The starting design is a nanobody that sits against a bacterial hydrolase, meeting it with both its binding loops and its framework.

Target sequence: MNFNDKLILAIDFDGTIVDDAYPKIGRPKLFAFETLKRLQQDGHRLILWTYRSDVRLQEAVDFCQDNGLNFYAVNRSFPEEEFDSSKSRKIHADLFIDDRNIGGFIGWGEVYQILSNPNYNPLKLEKKKGFFYFFRR

Starting nanobody: EVQLVESGGGLVQPGGSLRLSCAASGYPFEKLDFGWYRQAPGKGREFVAAILWEGVLLYADSVKGRFTISRDNSKNTVYLQMNSLRAEDTAVYYCAATESSRDTYDYWGQGTQVTVSS

Predicted starting complex, target first:
Amino acid sequence: MNFNDKLILAIDFDGTIVDDAYPKIGRPKLFAFETLKRLQQDGHRLILWTYRSDVRLQEAVDFCQDNGLNFYAVNRSFPEEEFDSSKSRKIHADLFIDDRNIGGFIGWGEVYQILSNPNYNPLKLEKKKGFFYFFRR
Amino acid sequence: EVQLVESGGGLVQPGGSLRLSCAASGYPFEKLDFGWYRQAPGKGREFVAAILWEGVLLYADSVKGRFTISRDNSKNTVYLQMNSLRAEDTAVYYCAATESSRDTYDYWGQGTQVTVSS
Repeated sequence: MNFNDKLILAIDFDGTIVDDAYPKIGRPKLFAFETLKRLQQDGHRLILWTYRSDVRLQEAVDFCQDNGLNFYAVNRSFPEEEFDSSKSRKIHADLFIDDRNIGGFIGWGEVYQILSNPNYNPLKLEKKKGFFYFFRR
Repeated sequence: EVQLVESGGGLVQPGGSLRLSCAASGYPFEKLDFGWYRQAPGKGREFVAAILWEGVLLYADSVKGRFTISRDNSKNTVYLQMNSLRAEDTAVYYCAATESSRDTYDYWGQGTQVTVSS
């Protein structure tokens, strides 16, 4: 992956931007908004990708807006996309940042390093030193 | 479990300087992301600065150019150097930390008061 490329990032809300307290909005996770705003400043596009719908979705969007974060699109691949039952339900994004991955949520510090430091290898920072050496070879 | 203890707060005149310290224990210091938040009377808690474990620095726009966050791994301590202080910088300053590689808990200190007043 070329870390200088501008990416489309799909961002989950509950358990990722905030602590999961669905249907209520939990506490913001440390550095979540600051990291996301910095990624937007770096030129990345952010899609809010959440299982929230209707009123609960609007609450999440409004909460993010009150914290200075506006998404490129919400639960869609681009702003103008209209529902079409012949199309895939999965949005098109380059990366998905979510707490429901097999490895869990990696933390906002880790997310920023992965996306902003071309020399950073997240597997070696989670693994033993010997494992790090093998990946570099 | 991470424990955070802030120090260095106090009373200072406008234009003055203070250096806040945050001593951390209970986890490998070099594996933590650190930040400072502040809360003025009658207001919500707001972000000030962060230093991510690979040395990445984030600053609120209101403090850029005046505040510098740093860390000293040999002392397990994070610093906030505050220069050109203004009355609006008056707040309780909180150190915060989270694990850089797996974010399951956020840790907070008890806070230290900074008062900018003539």

Residues are numbered sequentially along each chain, not by an antibody scheme. The nanobody's framework and CDR3 gather around the target's Leu30 and Phe31, while CDR2 lies against helices bearing the target's Arg38, Tyr112 and Gln113. All structures and effects described here are a model's predictions, plausible but untested by experiment. Each variant is compared with the baseline, the best design up to that point, and mutated positions always belong to the nanobody.

The first mutation is Thr104 to Asn, in CDR3, where the threonine has no lasting contact with the target. The result is a predicted gain, and Asn104 enters the baseline. The asparagine only grazes the target's Lys29 and Gly107, too little to explain the improvement.

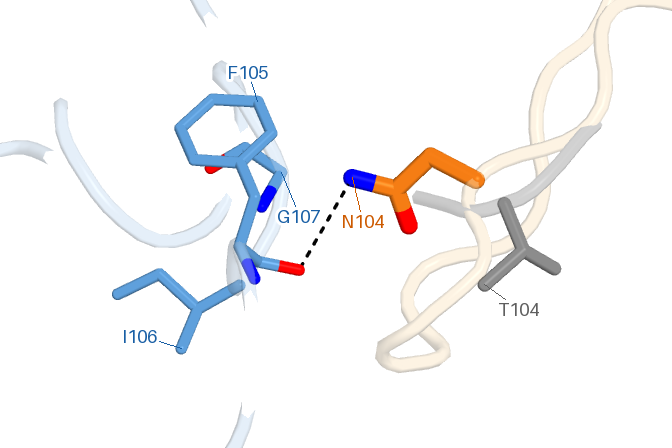
Thr104 to Asn near the target's Phe105, Ile106 and Gly107, with the old side chain gray, the new one orange and target residues blue. Throughout, dashed lines are the polar contacts of just the one model drawn; only those that persist from model to model count as bonds in the text.

In CDR1, Phe34 to Trp is paired with Gly35 to Ala; both original residues brush the target's Phe31. Computed binding goes down sharply, and the pair is discarded. Ala35 presses on Phe31 while Trp34 remains marginal, and the nanobody's Leu57 loses its backbone hydrogen bond to the target's Arg38. Added bulk may shift the binder, though neither mutation can be blamed alone.

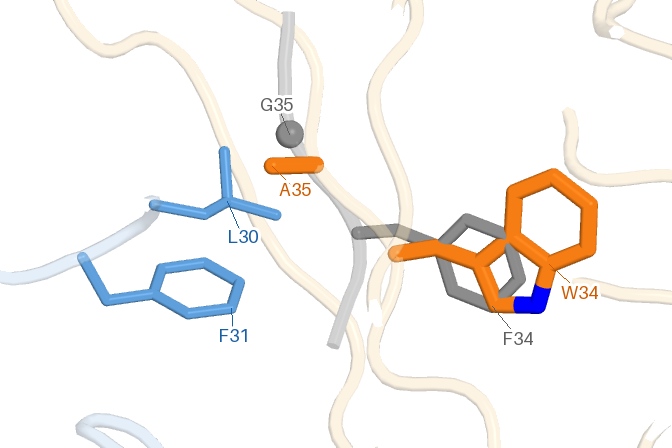
Gly35 to Ala and Phe34 to Trp, beside the target's Leu30 and Phe31.

Another variant combines Glu54 to Asn, in CDR2, with Asn104 to Tyr. Glu54 rests on the target's Gln113 and hydrogen-bonds to it through the backbone, while Asn104 skims Lys29 and Gly107. Predicted affinity is lower, so the baseline stands. Tyr104 lies against the target's Phe105 and Gly107, but Asn54 keeps only its packing on Gln113. The lost hydrogen bond may contribute, although the two effects cannot be separated.

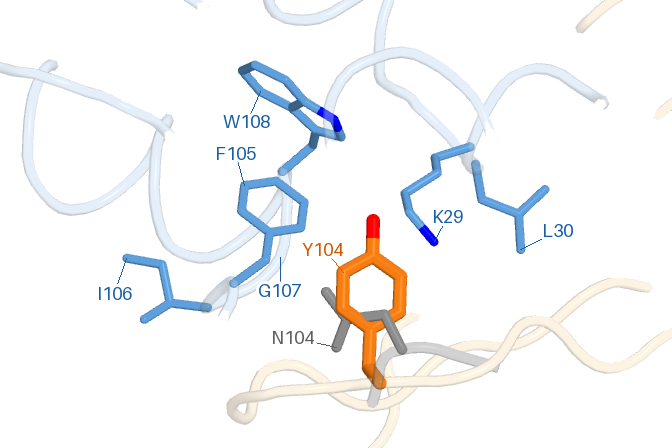
Asn104 to Tyr, with the target's Lys29, Leu30 and Phe105 through Trp108.

Thr98 to Ser and Tyr107 to Gln both fall in CDR3, where Thr98 touches the target's Leu30 and Phe31 and Tyr107 makes no consistent contact. Computed binding is essentially unchanged, and neither is kept. Ser98 holds the same partners and Gln107 just reaches Leu30, suggesting that the threonine's methyl group and the tyrosine's ring matter little.

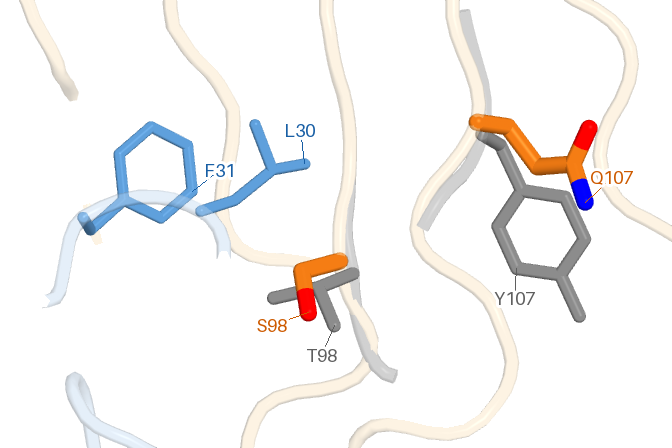
Thr98 to Ser and Tyr107 to Gln, near the target's Leu30 and Phe31.

Asp106 to Phe replaces a CDR3 residue that leans on the target's Leu30 and lies near the like charge of its Asp19. This brings a large predicted loss and is dropped. The ring spreads over the target's Pro28, Lys29 and Leu30, but the nanobody's Tyr37 loses its hydrogen bond to the backbone of Phe31. Aspartate can also hydrogen-bond to the Leu30 backbone, as in the starting design, so a small polar group probably suits this spot despite the nearby charge.

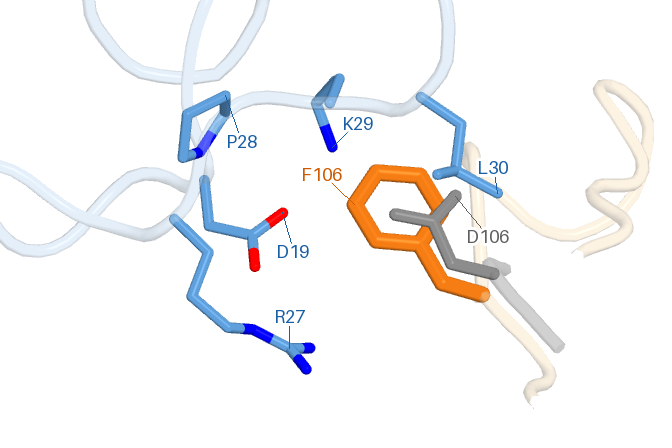
Asp106 to Phe, among the target's Asp19 and Arg27 through Leu30.

In CDR2, Ala50 to Thr accompanies Leu52 to Met. Both old residues contact the target's Phe31, and Leu52 also meets Gly109. Computed binding goes down, and the baseline is retained. The replacements keep those partners, but the nanobody's Trp53 leaves the target's Glu110 and Tyr120, and its Glu54 leaves Gln113. Either mutation might have unsettled the loop.

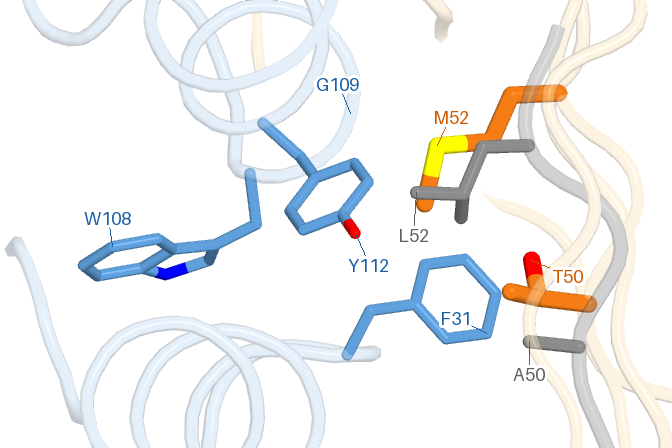
Leu52 to Met and Ala50 to Thr, with the target's Phe31, Trp108, Gly109 and Tyr112.

Ala50 to Ile is then combined with Val56 to Leu, the alanine lying on the target's Phe31 and the valine on Tyr112 and Gln113. Predicted affinity stays about level, and the pair is not adopted. Ile50 additionally reaches the target's Glu34, and Leu56 keeps the valine's partners. The nanobody's Tyr37 trades its hydrogen bond to the Phe31 backbone for one to Glu34, and its Asp33 and Phe47 come off Phe31, so gains and losses appear to cancel.

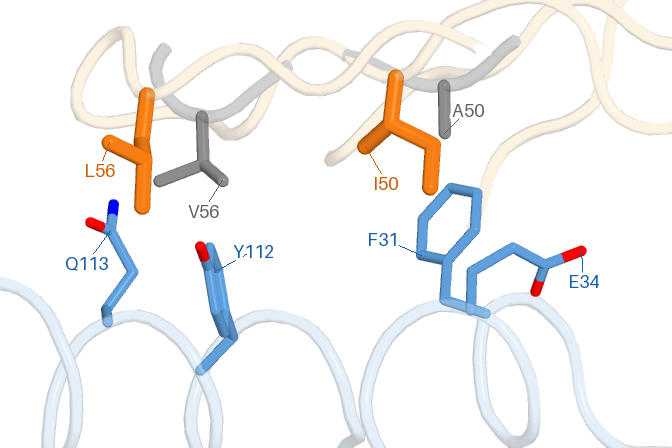
Val56 to Leu and Ala50 to Ile, with the target's Phe31, Glu34, Tyr112 and Gln113.

Ala96 to Met alters the base of CDR3, where the alanine sits against the target's Leu30. Predicted affinity is far lower, and the mutation is rejected. The model no longer places the nanobody reliably, plausibly because the space beside Leu30 cannot hold a long side chain.

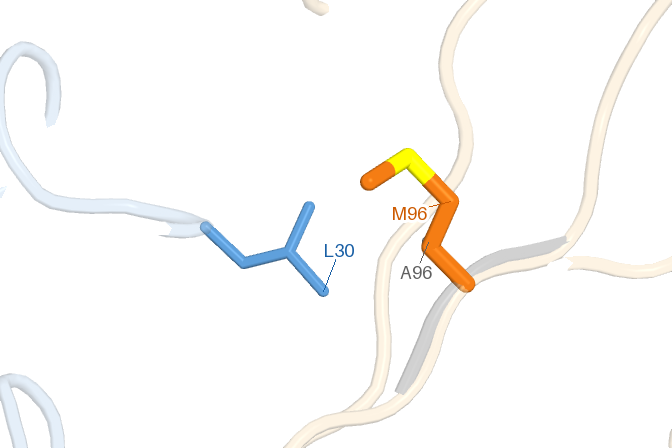
Ala96 to Met beside the target's Leu30, with the variant laid onto the earlier design's pose.

Asp103 to Pro changes a CDR3 residue that has no regular partner in the current baseline. Computed binding goes up, and Pro103 is carried forward. The proline settles against the target's Gly107, and hydrogen bonds form from the nanobody's Ser101 to Glu110 and from its Asp106 to the Leu30 backbone. Proline restricts backbone motion and may hold the loop in a shape that fits.

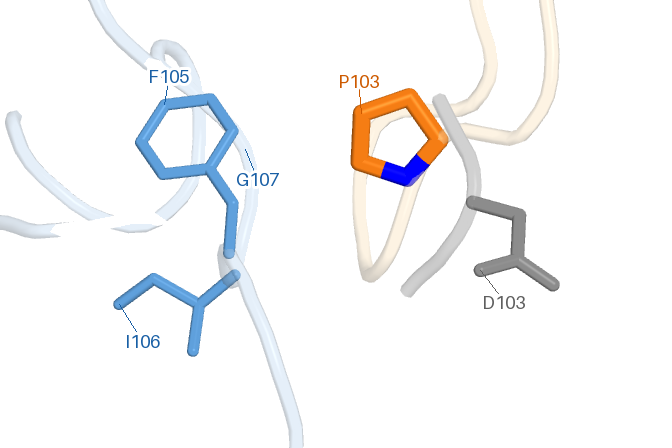
Asp103 to Pro near the target's Phe105, Ile106 and Gly107, with the old binder laid onto the new pose.

Next door, Arg102 to Asp replaces a residue that lies along the target's Gly103 and Ile106, hydrogen-bonding to the Gly103 backbone and pairing main chain to main chain with Ile106. A large predicted loss follows, so arginine stays. Asp102 holds no persistent contact, and the bond from Ser101 to the target's Glu110 disappears. A short acidic side chain presumably cannot supply arginine's reach or its hydrogen-bond donors.

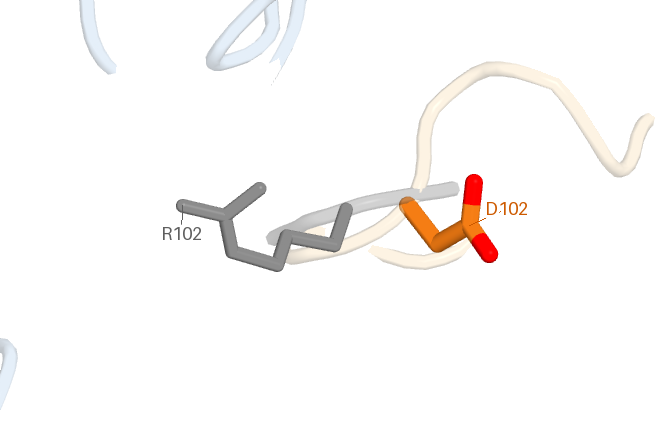
Arg102 to Asp, with the old binder laid onto the new pose and no target residue close enough to draw.

Glu54 to Leu revisits the CDR2 position resting on the target's Gln113. There is no appreciable predicted change, and the baseline remains. Leu54 touches the target's Gln113 and Tyr120 and makes a backbone hydrogen bond to Gln113, while the nanobody's Tyr37 and Leu52 lose their packing on Phe31. The glutamate's charge seems dispensable.

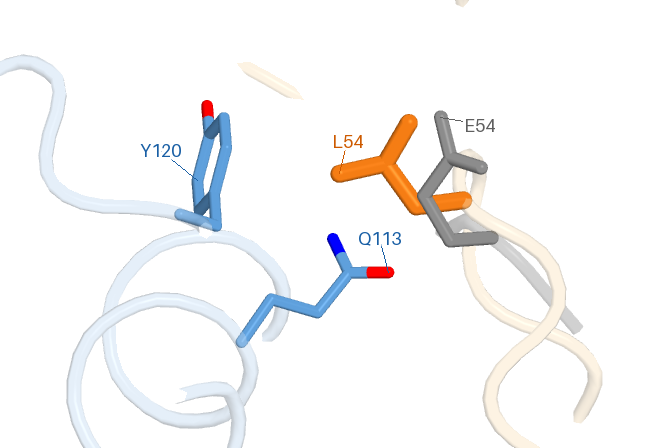
Glu54 to Leu, beside the target's Gln113 and Tyr120.

Gly35 to Tyr puts a ring where the CDR1 glycine lightly meets the target's Phe31. Computed binding goes down steeply, and the variant is set aside. No dependable binding pose emerges. Together with the earlier variant containing Ala35, this suggests that Phe31 needs the room glycine leaves.

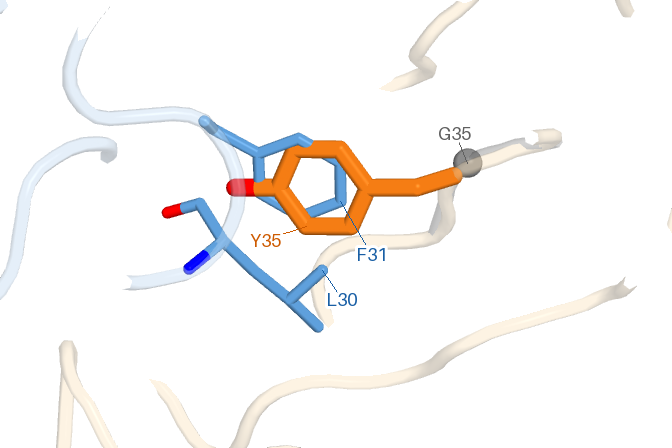
Gly35 to Tyr by the target's Leu30 and Phe31, with the variant laid onto the earlier design's pose.

Ala50 to Thr now appears alone, again replacing a methyl group that touches the target's Phe31. Predicted affinity is much lower, and alanine is retained. Thr50 still meets Phe31, but the nanobody's Phe47 loses that contact and its Trp53 separates from the target's Gln113. Since the larger isoleucine was tolerated, albeit alongside another mutation, the likelier problem is a polar hydroxyl in a hydrophobic patch.

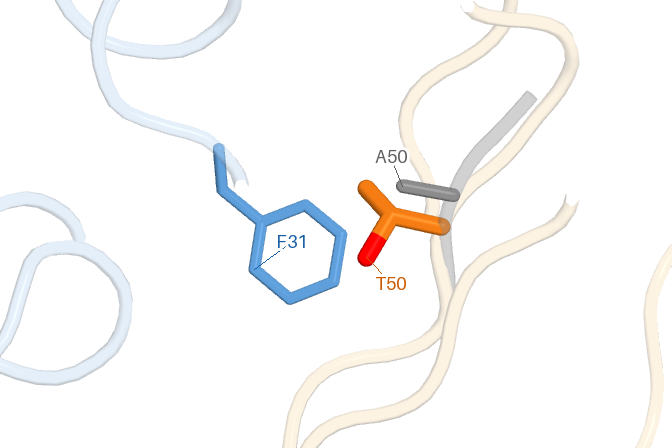
Ala50 to Thr, against the target's Phe31.

Leu52 to Phe is paired with Glu54 to Ala; in this baseline Leu52 touches the target's Phe31 and Glu54 its Gln113. The pair gives a predicted gain and joins the baseline. Phe52 spans the target's Phe31, Thr35, Gly109, Tyr112 and Gln113, while Ala54 meets Tyr120 and bonds to Gln113 through its backbone. The nanobody's Tyr37 and Trp53 gain hydrogen bonds to the target's Glu34 and Tyr120, respectively. The ring may fill the space between helices better, but its share cannot be separated from the alanine's.

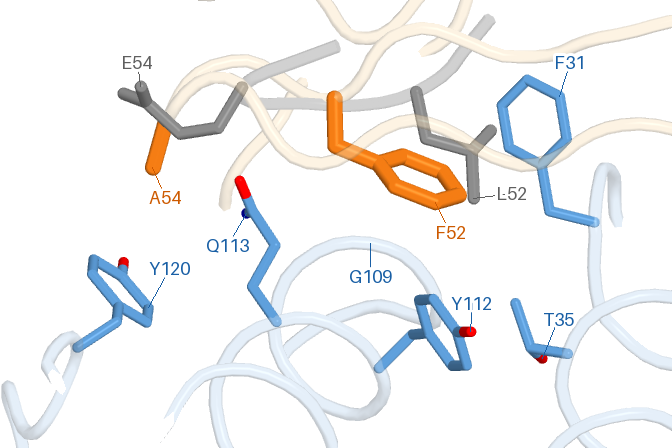
Leu52 to Phe and Glu54 to Ala, with the target's Phe31, Thr35, Gly109, Tyr112, Gln113 and Tyr120.

Ser100 to Arg changes a CDR3 residue in faint contact with the target's Ile106 and Glu110. Computed binding holds roughly steady, and serine is kept. Arginine touches the same residues just as lightly, apparently forming no salt bridge with Glu110.

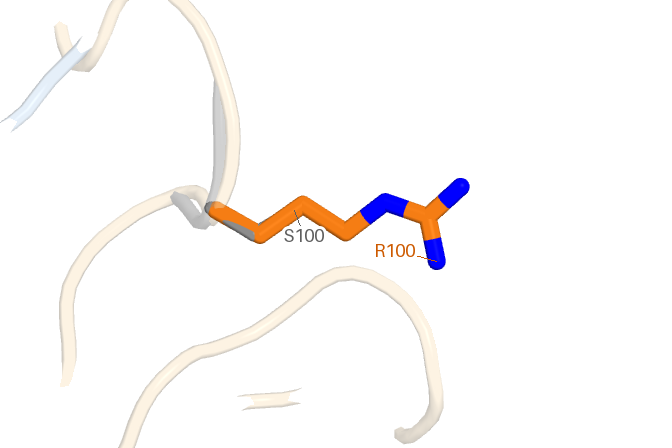
Ser100 to Arg, with no target residue near enough to be drawn.

The best design therefore carries Leu52 to Phe, Glu54 to Ala, Asp103 to Pro and Thr104 to Asn. Its predicted affinity is far higher than that of the starting design, and its interface is modelled with confidence.

Final nanobody: EVQLVESGGGLVQPGGSLRLSCAASGYPFEKLDFGWYRQAPGKGREFVAAIFWAGVLLYADSVKGRFTISRDNSKNTVYLQMNSLRAEDTAVYYCAATESSRPNYDYWGQGTQVTVSS

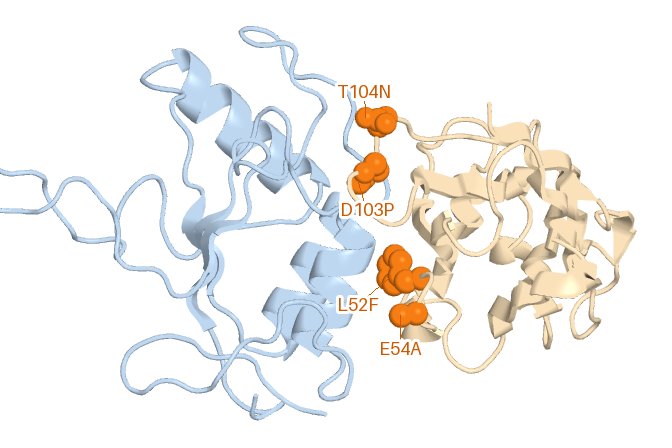
The final complex, with the target pale blue, the nanobody pale orange and side chains that differ from the start as orange spheres.

The predictions favor a binder that encloses the target's Leu30 and Phe31 with aromatic framework residues (Tyr37, Phe47 and Trp108) while leaving room through Gly35, Ala96 and a nonpolar residue such as Ala50. Against the target's helices, they favor Phe52 together with Ala54, supported by the binder's Trp53, Val56 and Leu58, with its Asp61 forming a salt bridge to the target's Arg38. In CDR3 they favor Arg102 and Asp106 for hydrogen bonds to the target's backbone, Pro103 against its Gly107, and Asn104 for reasons that remain unclear. They disfavor bulky side chains at binder positions 35, 96 and 106, threonine at 50 and aspartate at 102.